# Designing a nanobody against a HicA family toxin

Target, a bacterial type II toxin-antitoxin system HicA family toxin: MLKNISWRKLVQKFKRLGFDGPYSGGRHLFMVKKELKVRIPNPHRGDISKHLVAEILKQSGISMSDWESV

Starting nanobody: QVQLVETGGGLVQPGGSLRLSCTASGFPISLSWMHWVRQAPGKGLEWLSSIEAYSGDTSYADSVKGRFTISRDNAKNTLYLQMNSLQPDDTAVYFCAREPWVTRGGLFDYWGQGTQVTVSS

The target site spans a strand (L36 to R39), nearby loops and a helical face (H51 to S60). The binder's CDR3 loop pairs with the strand and reaches the helix, supported by CDR1 and CDR2.

All structures and binding effects here are computed, not measured. Numbering is sequential along each chain, not an antibody scheme. Mutations are always in the binder and are made on the template, the best design so far.

## 1. W101L and V102Q

Problem: What do W101L and V102Q do in CDR3?

Solution: The variant ranks worse. Binder W101 originally lies against target R39, P41, L52 and I56, and binder V102 against target V38, Q59 and S60. The variant cannot be placed reliably, perhaps because smaller or more polar side chains cover this surface poorly.

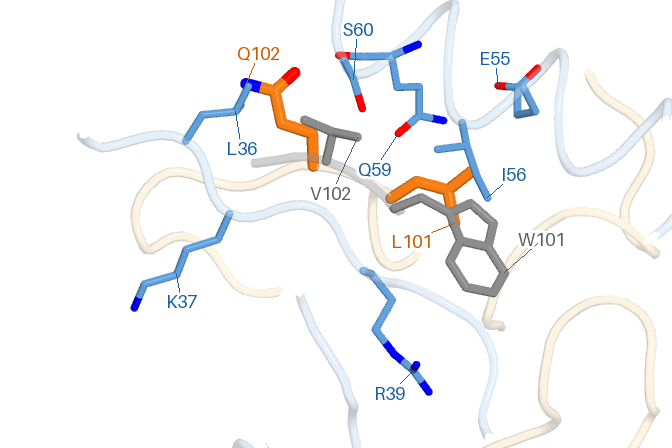
W101L and V102Q near target R39, I56 and Q59, with old side chains gray, new ones orange and target residues blue. Dashes in these pictures mark polar contacts in a single prediction; the text counts only contacts that most of the models share.

## 2. W101F and V102D

Problem: How does W101F fare alongside V102D?

Solution: The predicted effect is negative, and no dependable binding mode emerges. Either the smaller ring or the charge replacing valine could be responsible.

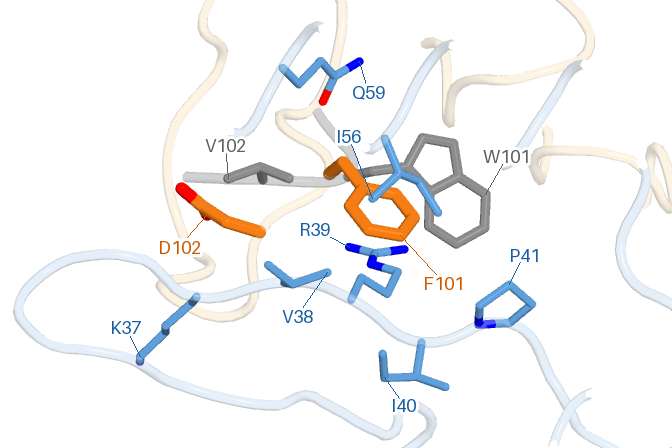
W101F and V102D laid onto the template's pose, near target V38, R39 and Q59.

## 3. W101R

Problem: What follows from W101R alone?

Solution: It ranks worse, with uncertain placement. Arginine probably suits neither the hydrophobic patch nor the positive target R39 beside it.

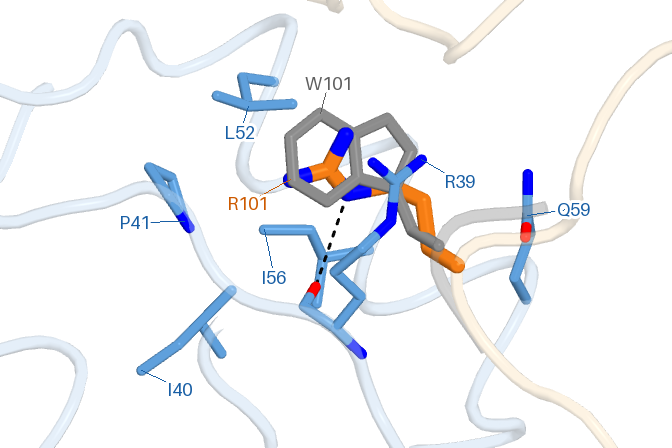
W101R near target R39, P41, L52 and I56.

## 4. W33L and T103E

Problem: What happens with W33L in CDR1 and T103E in CDR3?

Solution: This variant ranks far better and becomes the template. Binder E103 keeps threonine's backbone hydrogen bond and packing with target K37, and adds a salt bridge to that lysine. Binder L33 touches target R39, as tryptophan does. Charge pairing and reduced bulk may both help, but neither mutation is tested alone.

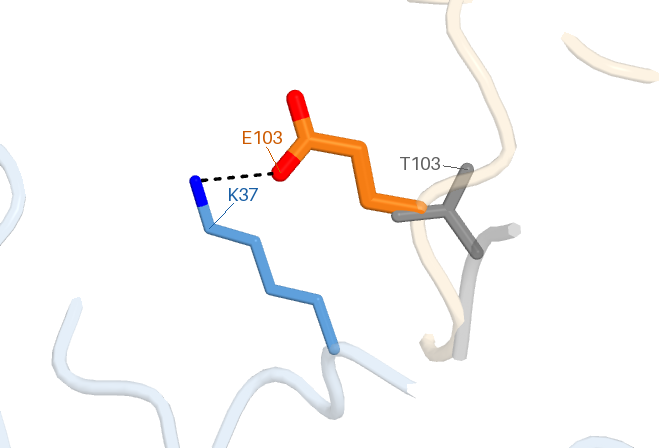
T103E beside target K37.

## 5. A53V and S55D

Problem: How does CDR2 respond to A53V and S55D?

Solution: The predicted effect is positive, and both mutations carry forward. Binder V53 reaches target L52, a hydrophobic contact that alanine lacks. Binder position 55 has no steady partner before or after, though it may still contribute.

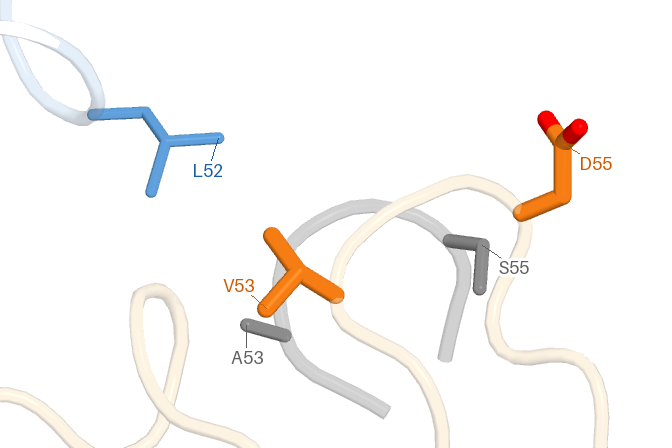
A53V and S55D with target L52.

## 6. L31I and S59E

Problem: What comes of L31I in CDR1 with S59E in CDR2?

Solution: The ranking is about the same, so the template stays. Binder I31 covers target H51, L52 and E55 just as leucine does. Binder E59 loses serine's hydrogen bond to target R27, possibly offset by a new salt bridge between binder E52 and target R39.

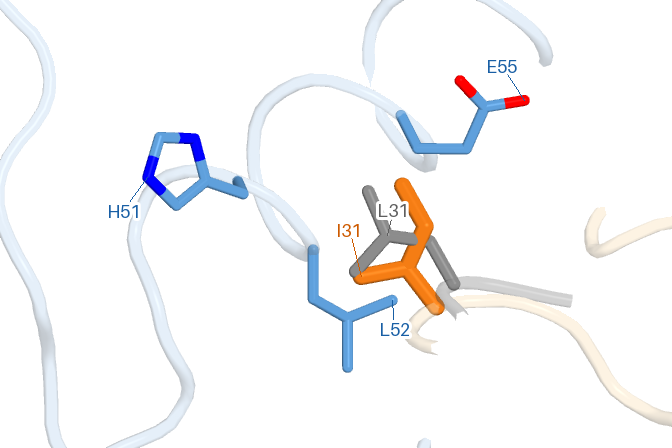
L31I near target H51, L52 and E55.

## 7. L33H and S59Y

Problem: What do two new rings, L33H and S59Y, bring?

Solution: The predicted effect is neutral, and neither is kept. Binder H33 rests against target H28, which leucine only grazes. Meanwhile, binder Y59 gives up the hydrogen bond to target R27, and binder V53 leaves target L52. These changes may cancel.

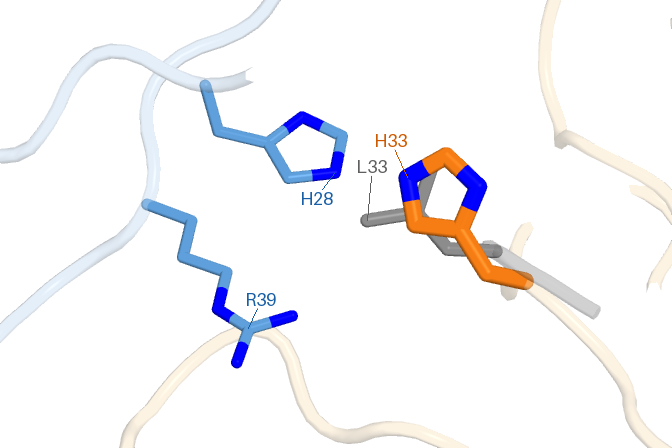
L33H near target H28 and R39.

## 8. W101H

Problem: How does W101H compare with the template?

Solution: It ranks far worse. Tryptophan's broad contact with strand and helix gives way to an uncertain pose. Histidine is likely too small and polar for this patch.

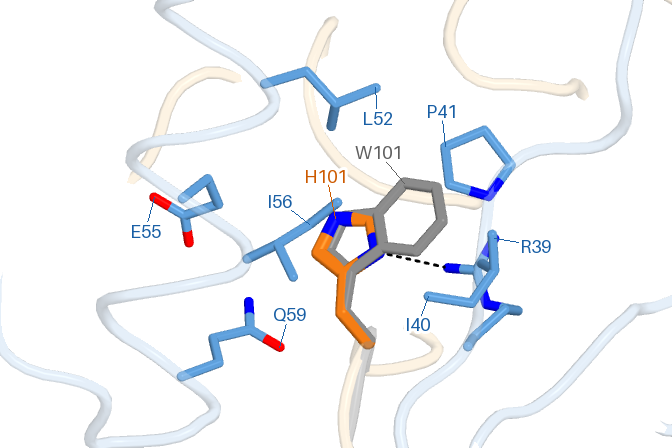
W101H near target R39, P41, L52 and I56.

## 9. R98N

Problem: What does R98N do at the base of CDR3?

Solution: The predicted effect is strongly negative. Binder R98 only brushes target E55 and Q59, and asparagine has no steady contact, so direct contacts explain little. Arginine may support the loops or complement the charge of target E55, its salt bridge partner in the starting design.

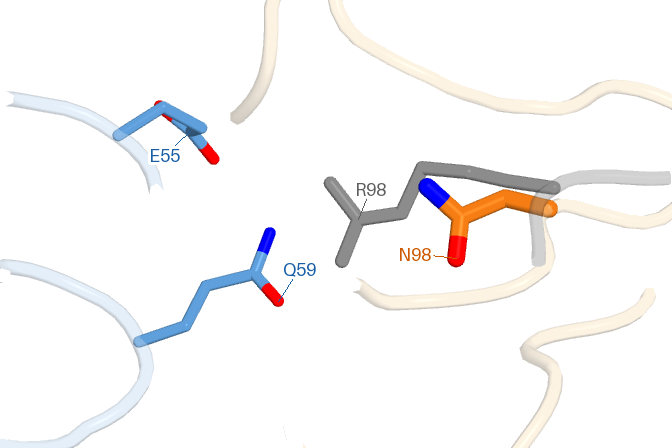
R98N with target E55 and Q59.

## 10. P100L and E103V

Problem: How do P100L and E103V affect CDR3?

Solution: The variant ranks worse. Binder L100 gains a backbone hydrogen bond to target R39 and packing with target Q59, residues that proline hardly reaches. Binder V103 keeps the backbone bond to target K37 but loses the salt bridge. Losing proline's rigidity, the charge or both may outweigh the gains.

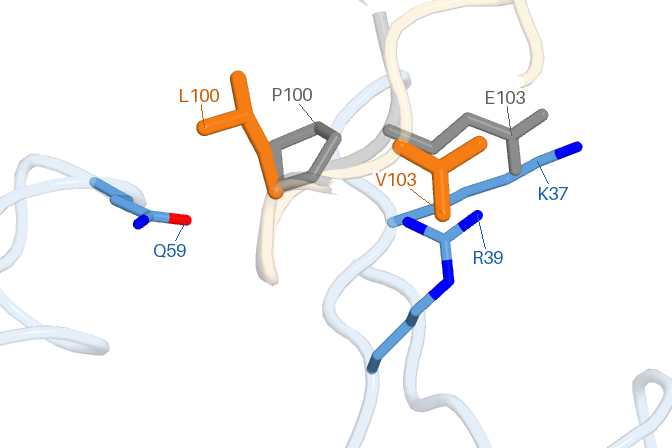
P100L and E103V near target K37, R39 and Q59.

## 11. S59E and W101E

Problem: What results from two added acids, S59E and W101E?

Solution: The pair ranks far worse, and the binder has no reliable placement. Since S59E also appears in neutral variant 6, the likelier cause is W101E, which offers a charge to a largely hydrophobic patch.

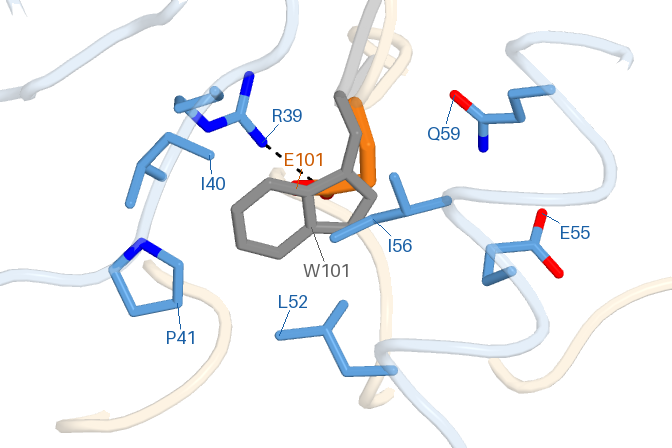
W101E near target R39, L52, E55 and I56.

## 12. S59D and E103F

Problem: Where does S59D with E103F rank?

Solution: It is roughly level with the template, which stays. Binder D59 loses the hydrogen bond to target R27. Binder F103 retains backbone bonding and packing with target K37 without the salt bridge, suggesting that the bridge is dispensable here.

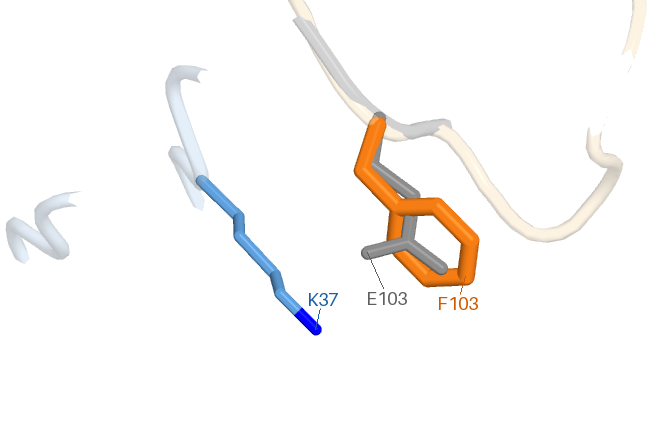
E103F beside target K37.

## 13. E52D and W101F

Problem: What happens when E52D in CDR2 accompanies W101F?

Solution: The predicted effect is negative. The shorter binder D52 loses glutamate's hydrogen bond to target H28. Binder F101 keeps the backbone bonds to target R39 and Q59, but trades contact with target P41 for E55. Either mutation could contribute.

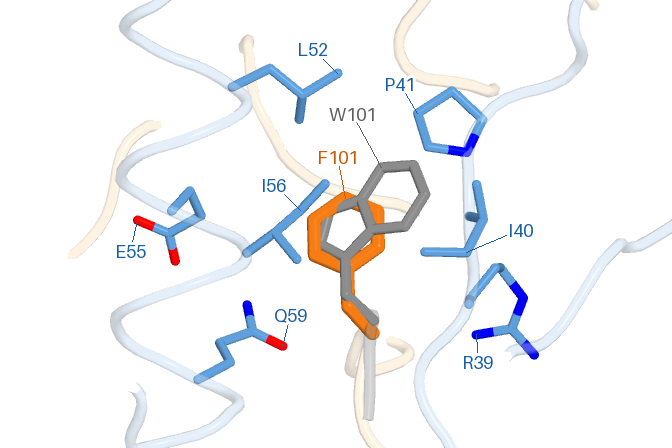
W101F near target R39, P41, E55 and Q59.

## 14. W101F

Problem: What does W101F do by itself?

Solution: It ranks far worse. Binder F101 touches all of tryptophan's partners, but binder E99 loses its salt bridge and packing with target R39. The larger ring may fill the site better and keep neighboring contacts aligned. The contacts do not clearly explain why variant 13 suffers less.

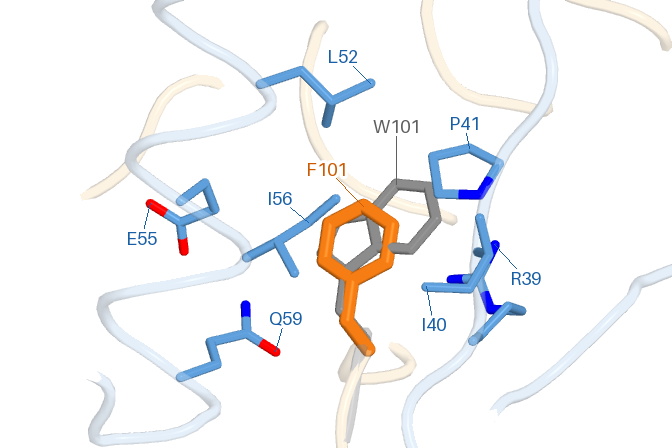
W101F near target R39, P41, L52 and I56.

## 15. L33T and V102H

Problem: How do L33T and V102H fare together?

Solution: Their predicted effect is negative. Binder V102 contacts target L36, Q59 and S60, whereas histidine keeps only Q59. Binder position 33 stays at the margin. A poorer histidine fit is plausible, though the two effects are not separated.

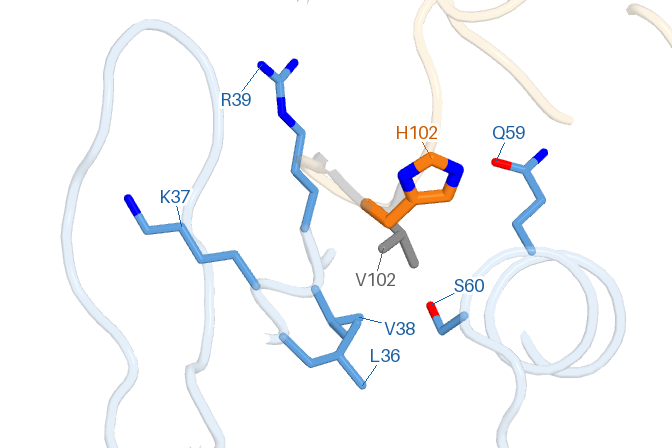
V102H near target L36, Q59 and S60.

## 16. I29F

Problem: What does I29F do in CDR1?

Solution: The variant ranks better and becomes the template. Neither side chain makes steady target contact, but binder P28 now meets target E55, and binder L33 regains target R39. Phenylalanine may act indirectly by reshaping CDR1.

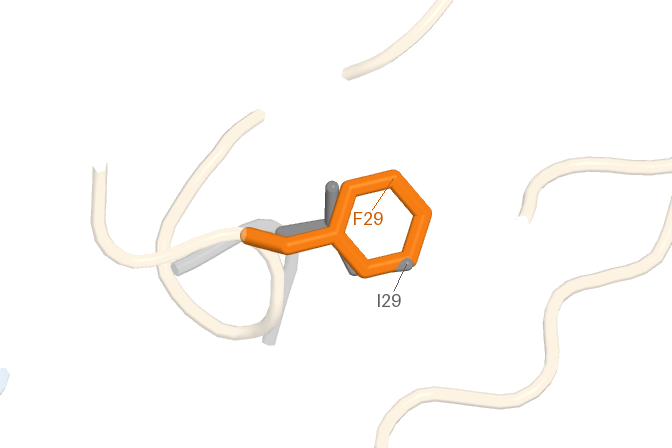
I29F, with no target residue close enough to be drawn.

## The final design

Variant 16 is the overall best, carrying I29F, W33L, A53V, S55D and T103E. It ranks far better than the start, and its interface is confidently predicted.

Final sequence: QVQLVETGGGLVQPGGSLRLSCTASGFPFSLSLMHWVRQAPGKGLEWLSSIEVYDGDTSYADSVKGRFTISRDNAKNTLYLQMNSLQPDDTAVYFCAREPWVERGGLFDYWGQGTQVTVSS

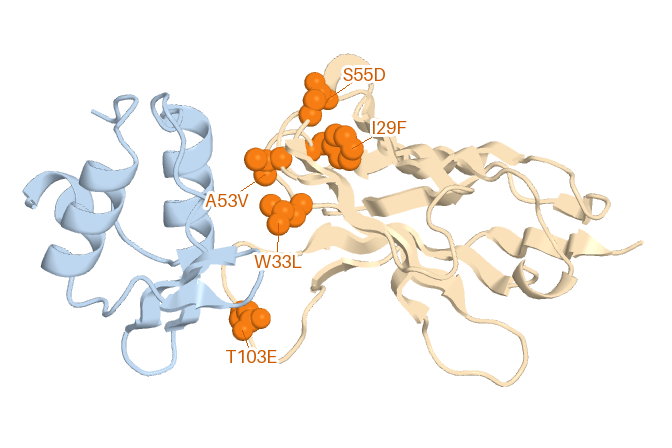
The final complex, with the target pale blue, the binder pale orange and side chains that differ from the start as orange spheres.

## What this target wants

The predictions favor a CDR3 whose positions 101 and 103 pair backbone to backbone with target R39 and K37. Binder position 101 needs tryptophan's broad ring over target P41, L52 and I56, with compact, hydrophobic valine favored at 102. Glutamate at binder 103 complements target K37, although phenylalanine appears tolerated.

Around this core, the predictions favor aliphatic side chains at binder 31 and 53 near target L52, and phenylalanine at binder 29. Leucine suits binder 33 in the combination tested, while binder 59 seems permissive.

They argue against replacing binder W101, even with another aromatic, and against exchanging binder R98 for asparagine. Polar residues at binder 102 and loss of binder P100 also look unfavorable, though that evidence comes only from paired mutations.